# A minibinder against a Pyrobaculum Mrr domain protein

The target is a type IV restriction endonuclease Mrr domain-containing protein from Pyrobaculum, and the binder has 67 residues. Every structure and outcome here is a model's prediction, untested by experiment.

Target: MCIREIAVKSFLEGDKSSAECLTALGILDRGEPLTRSYVLYKALKMGIPVSSYIKKLNWYEFEEYIRYVFSEYGFNTSSNVRLECDGGAEFDIIAWSREVAFVIEAKKWKGGGRWAEVAQRHLKKVARCVGKLLAFSPSIVPIVVTSTDASLISSGVAVVPAWKIGSFLASFNDFKNQVAVFR

Starting binder: MKYEKTTEEIDGALIVNAELTDDDGKKYPVEFIFSDDGINIYLPELRTKEAIDVMADILPEALAERN

Co-folded model of the target and the binder:
Amino acid sequence: MCIREIAVKSFLEGDKSSAECLTALGILDRGEPLTRSYVLYKALKMGIPVSSYIKKLNWYEFEEYIRYVFSEYGFNTSSNVRLECDGGAEFDIIAWSREVAFVIEAKKWKGGGRWAEVAQRHLKKVARCVGKLLAFSPSIVPIVVTSTDASLISSGVAVVPAWKIGSFLASFNDFKNQVAVFR
Amino acid sequence: MKYEKTTEEIDGALIVNAELTDDDGKKYPVEFIFSDDGINIYLPELRTKEAIDVMADILPEALAERN
């Protein structure tokens, strides 16, 4: 007997036989990736609570999950993007469309973060590289995506829980006037 | 950090300009345009550490002036 939350939990804990349940429950289609990041992304879309499982992802899986979510919303994505701005810089994720590029700092922390410091550091790093970043889109928006419940805007930088990226994108126009945009 | 700041309102948009002057007298303008489309930040072509630091110092002050 297949139960949604149990099948997702079992798969994430390494029980590969649960993949049959994930297919039977409609969480996965045949031929889709059998990875923790993809399963969590699909579970999120189906309304299954995922925050505790996202906190368990390793750094690579966390970035992969973020890219899946942004891709669902029509963004092109790339990770570990090195740019030859003054002194060089590497960005965790760039998610871009024709209109905007989100430059994403991905933070996997278990404890409370000093989000104002993280936000300001990221803002300054993006500012240093904006000339190169404009090759992606005419508007550059720095954000921080976390594996915590922190949800705020600091120094014009949105700090977004990884399970709330969809809500953030859907409501972006409502709070866009509070967000730093480099042009 | 030493800079000169001016503020004006044009067509409902708040515009904040800050100008850093270096030891050689060269000027590095930073401009903020607050509108429905964002806190729009325009940096000089030479994005020196000093110009970026000015941007970071001004942003909280500029946000306070919007209110």
């Amino acid at each position: 007997m297949c139960i949604r939350e149990i099948a997702v939990k079992s798969f994430l804990e390494g029980d590969k036989s649960s993949a049959e349940c994930l297919t039977a429950l409609g969480i996965l289609d045949r031929g889709e990736p059998l990875t923790r990041s993809y399963v969590l992304y699909k579970a999120l879309k189906m309304g299954i609570p995922v925050s505790s499982y996202i906190k368990k992802l390793n750094w690579y899986e966390f970035e992969e999950y973020i890219r899946y979510v942004f891709s669902e919303y029509g963004f092109n994505t790339s990770s570990n993007v090195r740019l030859e701005c003054d002194g060089g810089a590497e960005f965790d994720i760039i998610a871009w469309s024709r209109e905007v590029a989100f430059v994403i700092e991905a933070k996997k922390w278990k404890g409370g973060g000093r989000w104002a410091e993280v936000a300001q550091r990221h803002l300054k790093k993006v500012a240093r590289c904006v000339g190169k970043l404009l090759a992606f889109s005419p508007s550059i928006v720095p954000i921080v995506v976390t594996s915590t419940d922190a949800s705020l805007i600091s120094s014009g930088v949105a700090v977004v829980p990884a399970w709330k990226i969809g809500s953030f994108l859907a409501s972006f126009n409502d709070f866009k006037n509070q967000v730093a945009v480099f042009r | 950090m030493k800079y000169e700041k001016t503020t004006e309102e044009i067509d409902g948009a708040l515009i904040v300009n800050a100008e850093l002057t270096d030891d050689d007298g060269k000027k590095y303008p930073v401009e903020f345009i607050f509108s429905d489309d964002g806190i729009n930040i325009y940096l000089p072509e030479l994005r020196t550490k000093e110009a970026i630091d000015v941007m970071a110092d001004i942003l909280p002050e500029a946000l306070a002036e919007r209110n």

Residues numbered up to 67 belong to the binder, and higher numbers to the target. The binder's fourth strand pairs with the target through backbone hydrogen bonds from I39 and I41 to V179, V181 and R183, while N40 and Y42 lie against R183. Alongside, the binder's helix rests I52, M55 and A56 on the target helix spanning L123 to R128, and D53 forms a salt bridge with K124.

Each design modifies the current lead, the best so far, which at first is this starting binder.

## 1. I41V

I41, in the pairing strand, packs against target F182 and makes backbone hydrogen bonds with V181 and R183. Computationally, the valine variant binds less well than the starting binder and is dropped.

V41 still touches F182, but the backbone bond to R183 disappears, as does L43's contact with F182. Isoleucine's extra carbon may help seat this end of the strand.

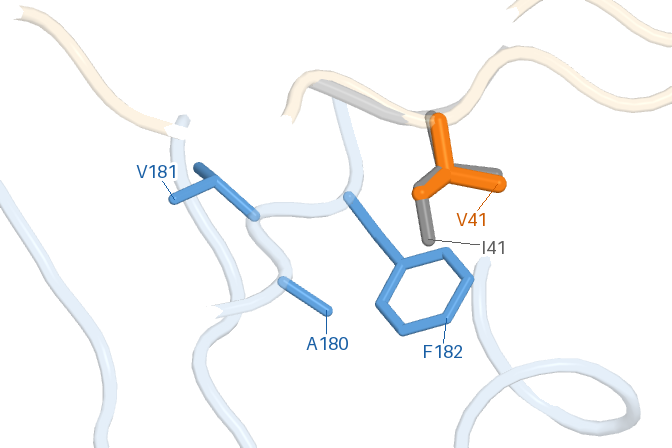
I41V beside target A180, V181 and F182, with the old side chain gray, the new one orange and target residues blue. The close-ups each come from a single predicted structure, whose polar contacts are dashed; the text follows the consensus of the predictions, so the two can differ.

## 2. F32I

F32, in the binder's third strand, has no lasting contact with the target. The modelled interface after F32I is more stable, and this design becomes the current lead.

I32 does not reach the target either, so contacts cannot explain the gain. A β-branched residue suits a strand and might improve the binder's own packing.

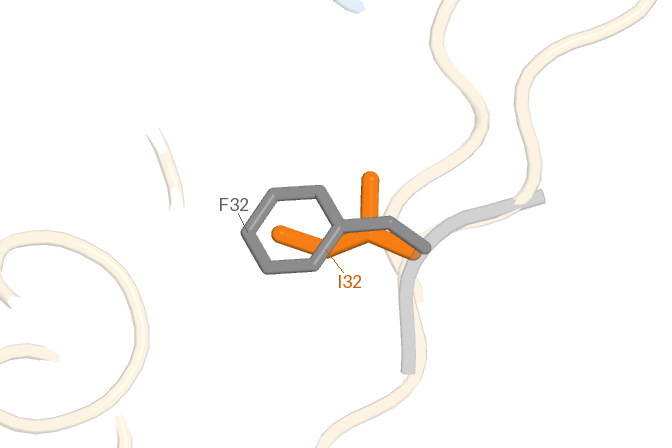
F32I, with no target residue near enough to draw.

## 3. I39Y and T48F

I39 pairs with the target strand and packs against Q178 and V179, while T48, in a loop, touches R128. With both changed, the predicted grip loosens sharply, and the current lead stays.

The model finds no reliable way to place this binder. Either aromatic ring could crowd a site that held a smaller side chain, but their effects cannot be separated.

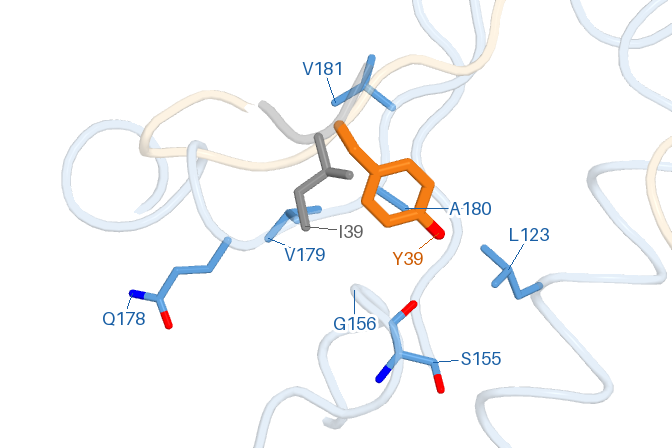
I39Y overlaid on the earlier design's pose, near target L123, S155, G156 and Q178 through V181.

## 4. M55K

In the current lead, M55 extends from the helix to target L123, A127 and F182. The lysine variant is predicted to lose much of its affinity and is discarded.

No dependable bound arrangement emerges. Lysine probably pays heavily for bringing a charge into this nonpolar patch, with the target's positive K124 close by.

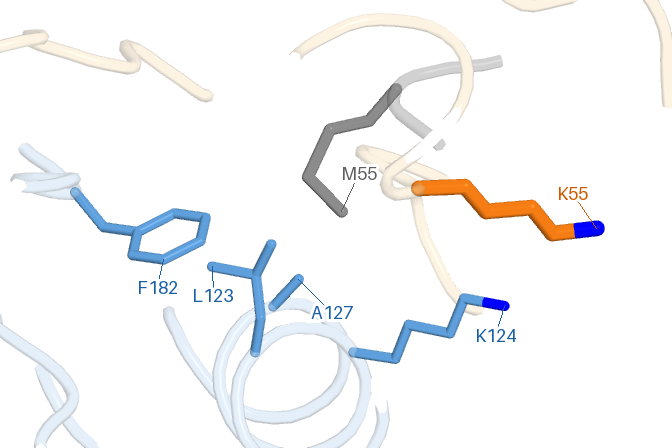
M55K with target L123, K124, A127 and F182.

## 5. D37E

Loop residue D37 forms a salt bridge with target K176 in the current lead. With D37E installed, the binder is expected to perform about equally, so aspartate stays.

E37 keeps the bridge and adds a backbone hydrogen bond to R183. The loop seems to accommodate either length of acidic side chain.

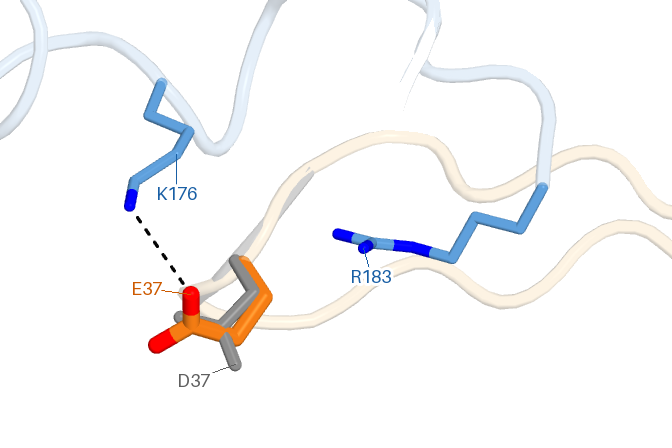
D37E with target K176 and R183.

## 6. D36N and L59A

Loop residue D36 grazes target K176 and N177, and helix residue L59 brushes L123 and S155. Computationally, this pair of changes binds far less well, and neither is kept.

The binder shifts position. N36 only skims N177, A59 loses contact, the D37–K176 bridge breaks, and L43 slides from A127 and F182 to V130, L134 and R183. Losing leucine's bulk or aspartate's charge could each unsettle the fit.

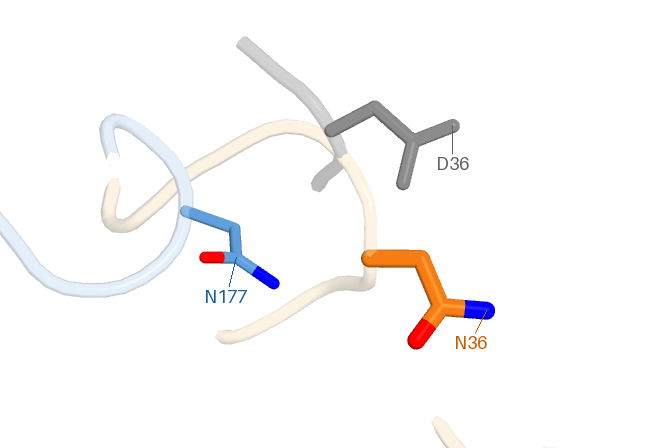
D36N beside target N177.

## 7. P60D and L63I

Neither P60 nor L63, both in the helix, touches the target consistently. The interface after these changes is predicted to be more stable, making this the current lead.

D60 hydrogen-bonds to target Q120 and S155, and I63 packs against S155. The D53–K124 salt bridge returns and A56 meets Q120, although M55 leaves L123 and A127. Removing proline may also regularize the helix by restoring a backbone NH. Both changes could contribute.

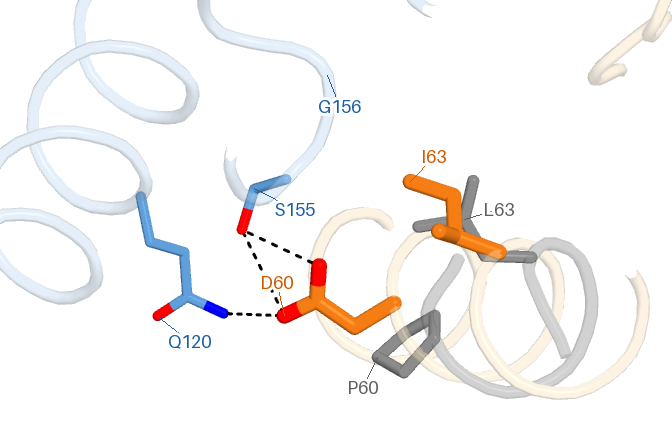
P60D and L63I with target Q120, S155 and G156.

## 8. I41F and R47P

I41 sits against target F182, and loop residue R47 lies on R128 and V130. The modelled grip of this variant is much looser, so the current lead stands.

F41 keeps the strand pairing and also touches A180, but P47 makes no lasting contact, and M55 and L59 lose F182 and L123 respectively. The ring may displace the helix, or proline may distort the loop.

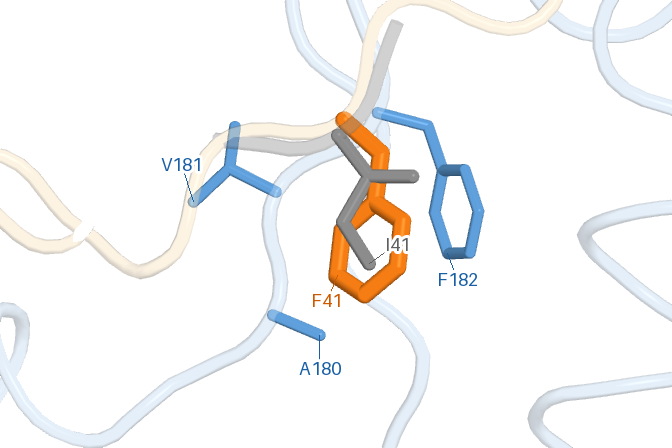
I41F with target A180, V181 and F182.

## 9. R47F and K49D

R47 rests on target R128 and V130, while K49, early in the helix, makes no regular contact. The variant gains predicted affinity and takes over as the current lead.

Contacts explain little: F47 has no steady partner, D49 only grazes R128, and M55 loses F182. One plausible reason is electrostatic, since exchanging two positive residues for a neutral and a negative one should ease repulsion near K124 and R128.

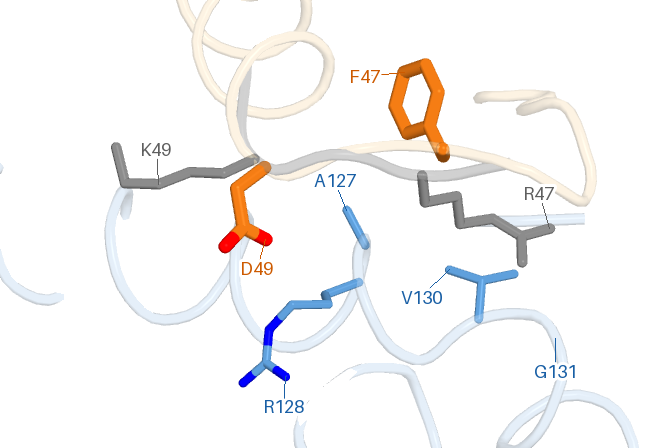
R47F and K49D with target A127, R128, V130 and G131.

## 10. N40S and A56V

Strand residue N40 packs against and hydrogen-bonds to target R183, and helix residue A56 touches Q120 and K124. With both changes installed, the binder is predicted to be equivalent, and neither is adopted.

S40 preserves the hydrogen bond, which may be enough here. V56 reaches L123 and M55 regains F182, but L59 loses L123.

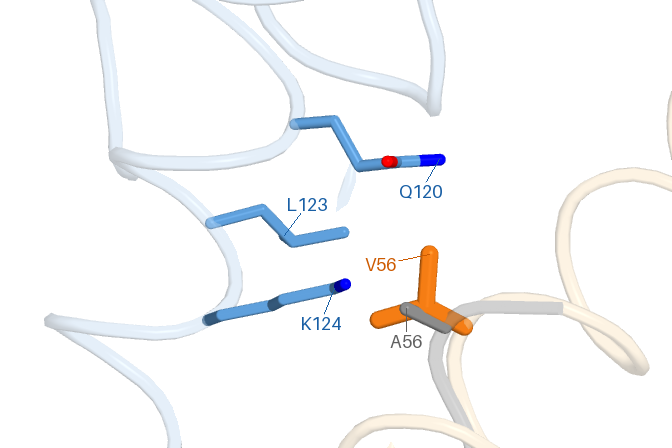
A56V with target Q120, L123 and K124.

## 11. I15V and V54T

I15, in the second strand, and V54, in the helix, have no persistent target contacts. Computationally, this design binds comparably to the current lead, which is retained.

The replacements also stay clear of the target, and both preserve β-branching, probably disturbing little.

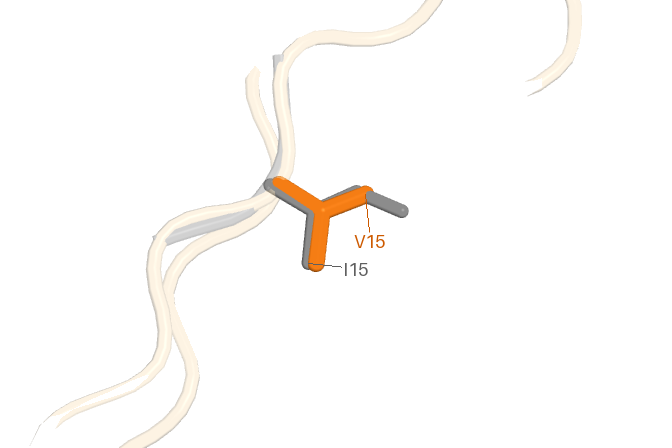
I15V, with no target residue within drawing range.

## 12. S35Q and Y42P

S35, in the third strand, skims target N177, and Y42, in the pairing strand, lies against R183. The modelled interface is about as stable as before, and the changes are set aside.

Q35 still skims N177, and P42 only brushes R183. L43 trades A127 and F182 for L134 and a backbone bond with R183, while D57 hydrogen-bonds to Q120. These rearrangements may compensate for the missing ring.

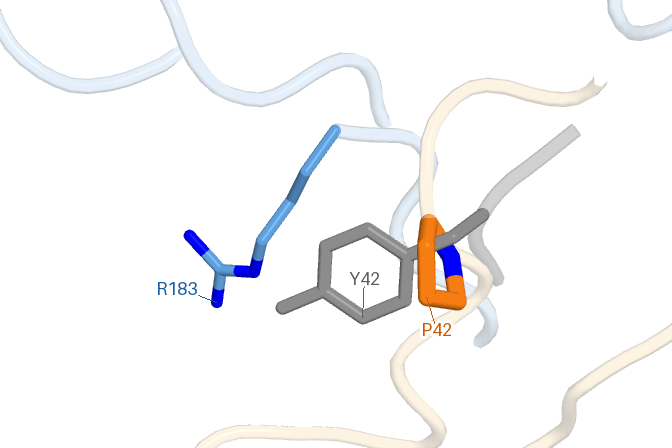
Y42P beside target R183.

## 13. D36S and D49G

D36 lightly touches target K176 and N177, as D49 does R128. The predicted grip neither tightens nor loosens appreciably, so both aspartates remain.

S36 keeps its glancing contacts, G49 has none, and I52 loses A127. Neither charge appears essential, which points tentatively to L59A in design 6, and to removal of positive charge in design 9.

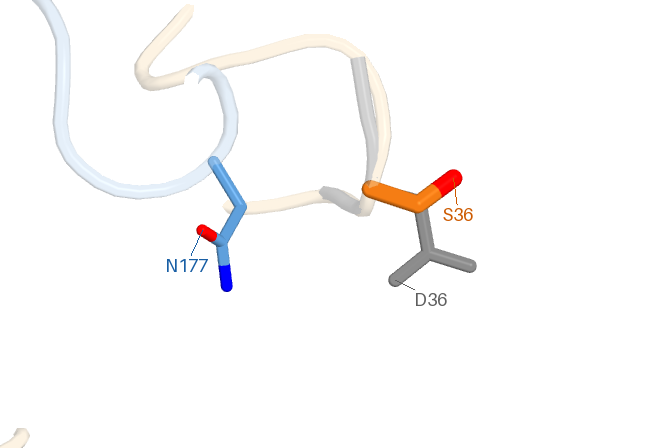
D36S beside target N177.

## 14. N40Y and I63T

N40 hydrogen-bonds to target R183, and I63 packs against S155. The variant suffers a large loss of computed affinity and is not kept.

Y40 lies on V181 and R183 without the hydrogen bond, and T63 loses S155. New contacts from D37, I39 and F47 do not make up the difference. Serine kept the bond in design 10, so its loss is a suspect, as is the smaller, more polar residue at 63.

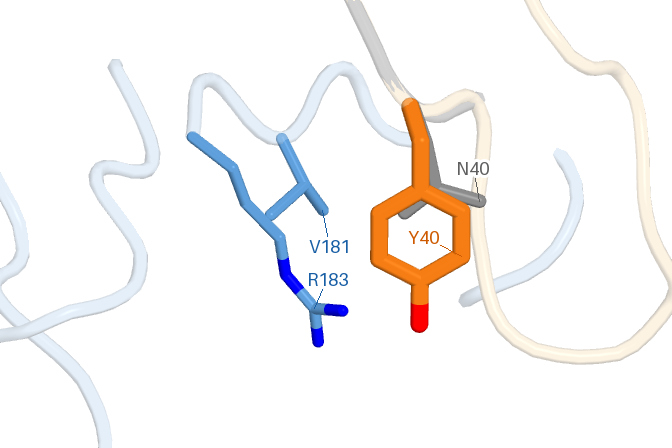
N40Y with target V181 and R183.

## 15. L59Y

L59 packs against target L123. With L59Y installed, the binder is predicted to be inferior, and leucine stays.

Y59 keeps L123, packs against S155 and hydrogen-bonds to its backbone. L43 gains V130 and D49 bridges to R128, yet I52 loses A127 and A56 loses Q120. The larger ring may nudge the helix out of its best fit.

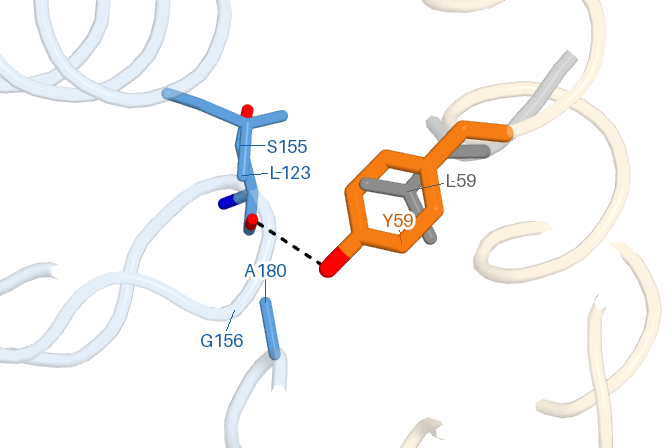
L59Y with target L123, S155, G156 and A180.

## 16. A56V

A56, which touches target Q120 and K124, now changes alone. Computationally, binding is comparable, and the current lead is unchanged.

As in design 10, V56 gains L123 while L59 loses it, apparently an even exchange. This also suggests that N40S was roughly neutral there.

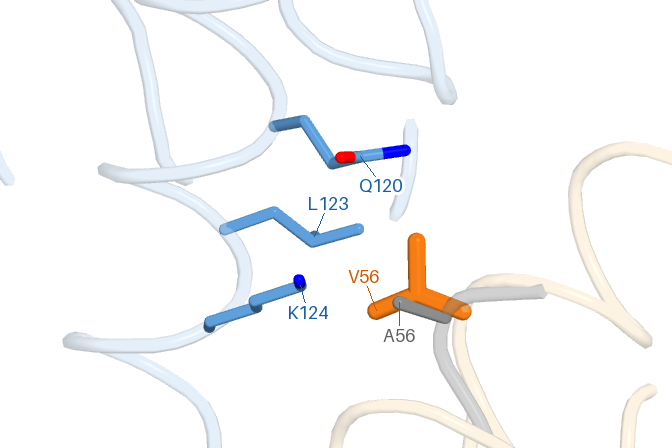
A56V on its own, with target Q120, L123 and K124.

## 17. Y42F and L43I

Y42 lies against target R183, and L43, in the following loop, touches A127 and F182. The interface is predicted to be about equally stable, so neither change is taken up.

F42 keeps R183, suggesting the hydroxyl is dispensable. I43 keeps leucine's partners and adds V130, and E45 meets G131, without evident benefit.

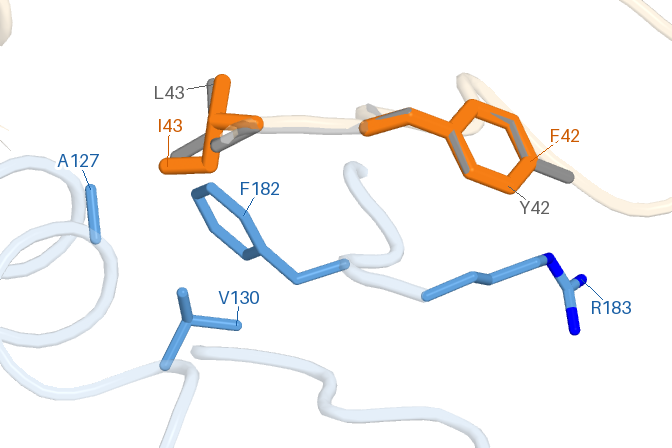
Y42F and L43I with target A127, V130, F182 and R183.

## What this target wants

The best binder overall is design 9, which carries F32I, R47F, K49D, P60D and L63I and is predicted to bind far better than the start.

Final binder: MKYEKTTEEIDGALIVNAELTDDDGKKYPVEIIFSDDGINIYLPELFTDEAIDVMADILDEAIAERN

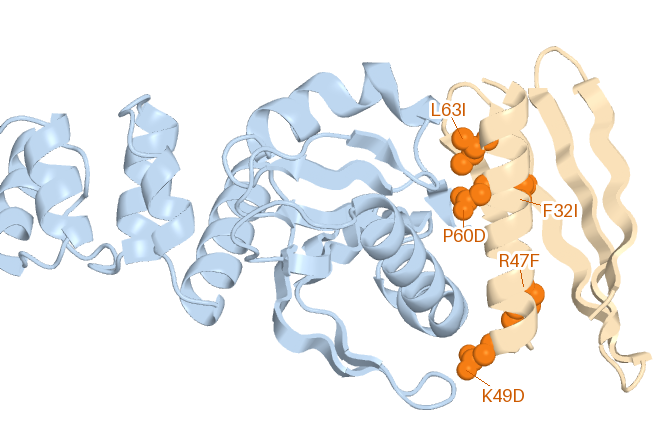
The final complex, with the target pale blue, the binder pale orange and side chains that differ from the start as orange spheres.

The predictions favor a strand that pairs with target V179 through R183, with isoleucine at binder positions 39 and 41 and a small hydrogen-bonding residue at 40. Position 37 accepts either acid near K176 and R183, position 42 is permissive, and 43 takes leucine or isoleucine.

On the helix, they favor nonpolar side chains against the target's K124 and L123 region: I52, alanine or valine at 56, and leucine at 59. D53 pairs with K124, D60 bonds to Q120 and S155, and I63 rests on S155. Isoleucine at 32 helps without touching the target, and less positive charge at 47 and 49 appears beneficial.

The modelled results argue against lysine at 55, valine at 41 and tyrosine at 59. Aromatic rings at 39, 40, 41 or 48, proline at 47, alanine at 59 and threonine at 63 also warrant caution, although each was tried only alongside another change.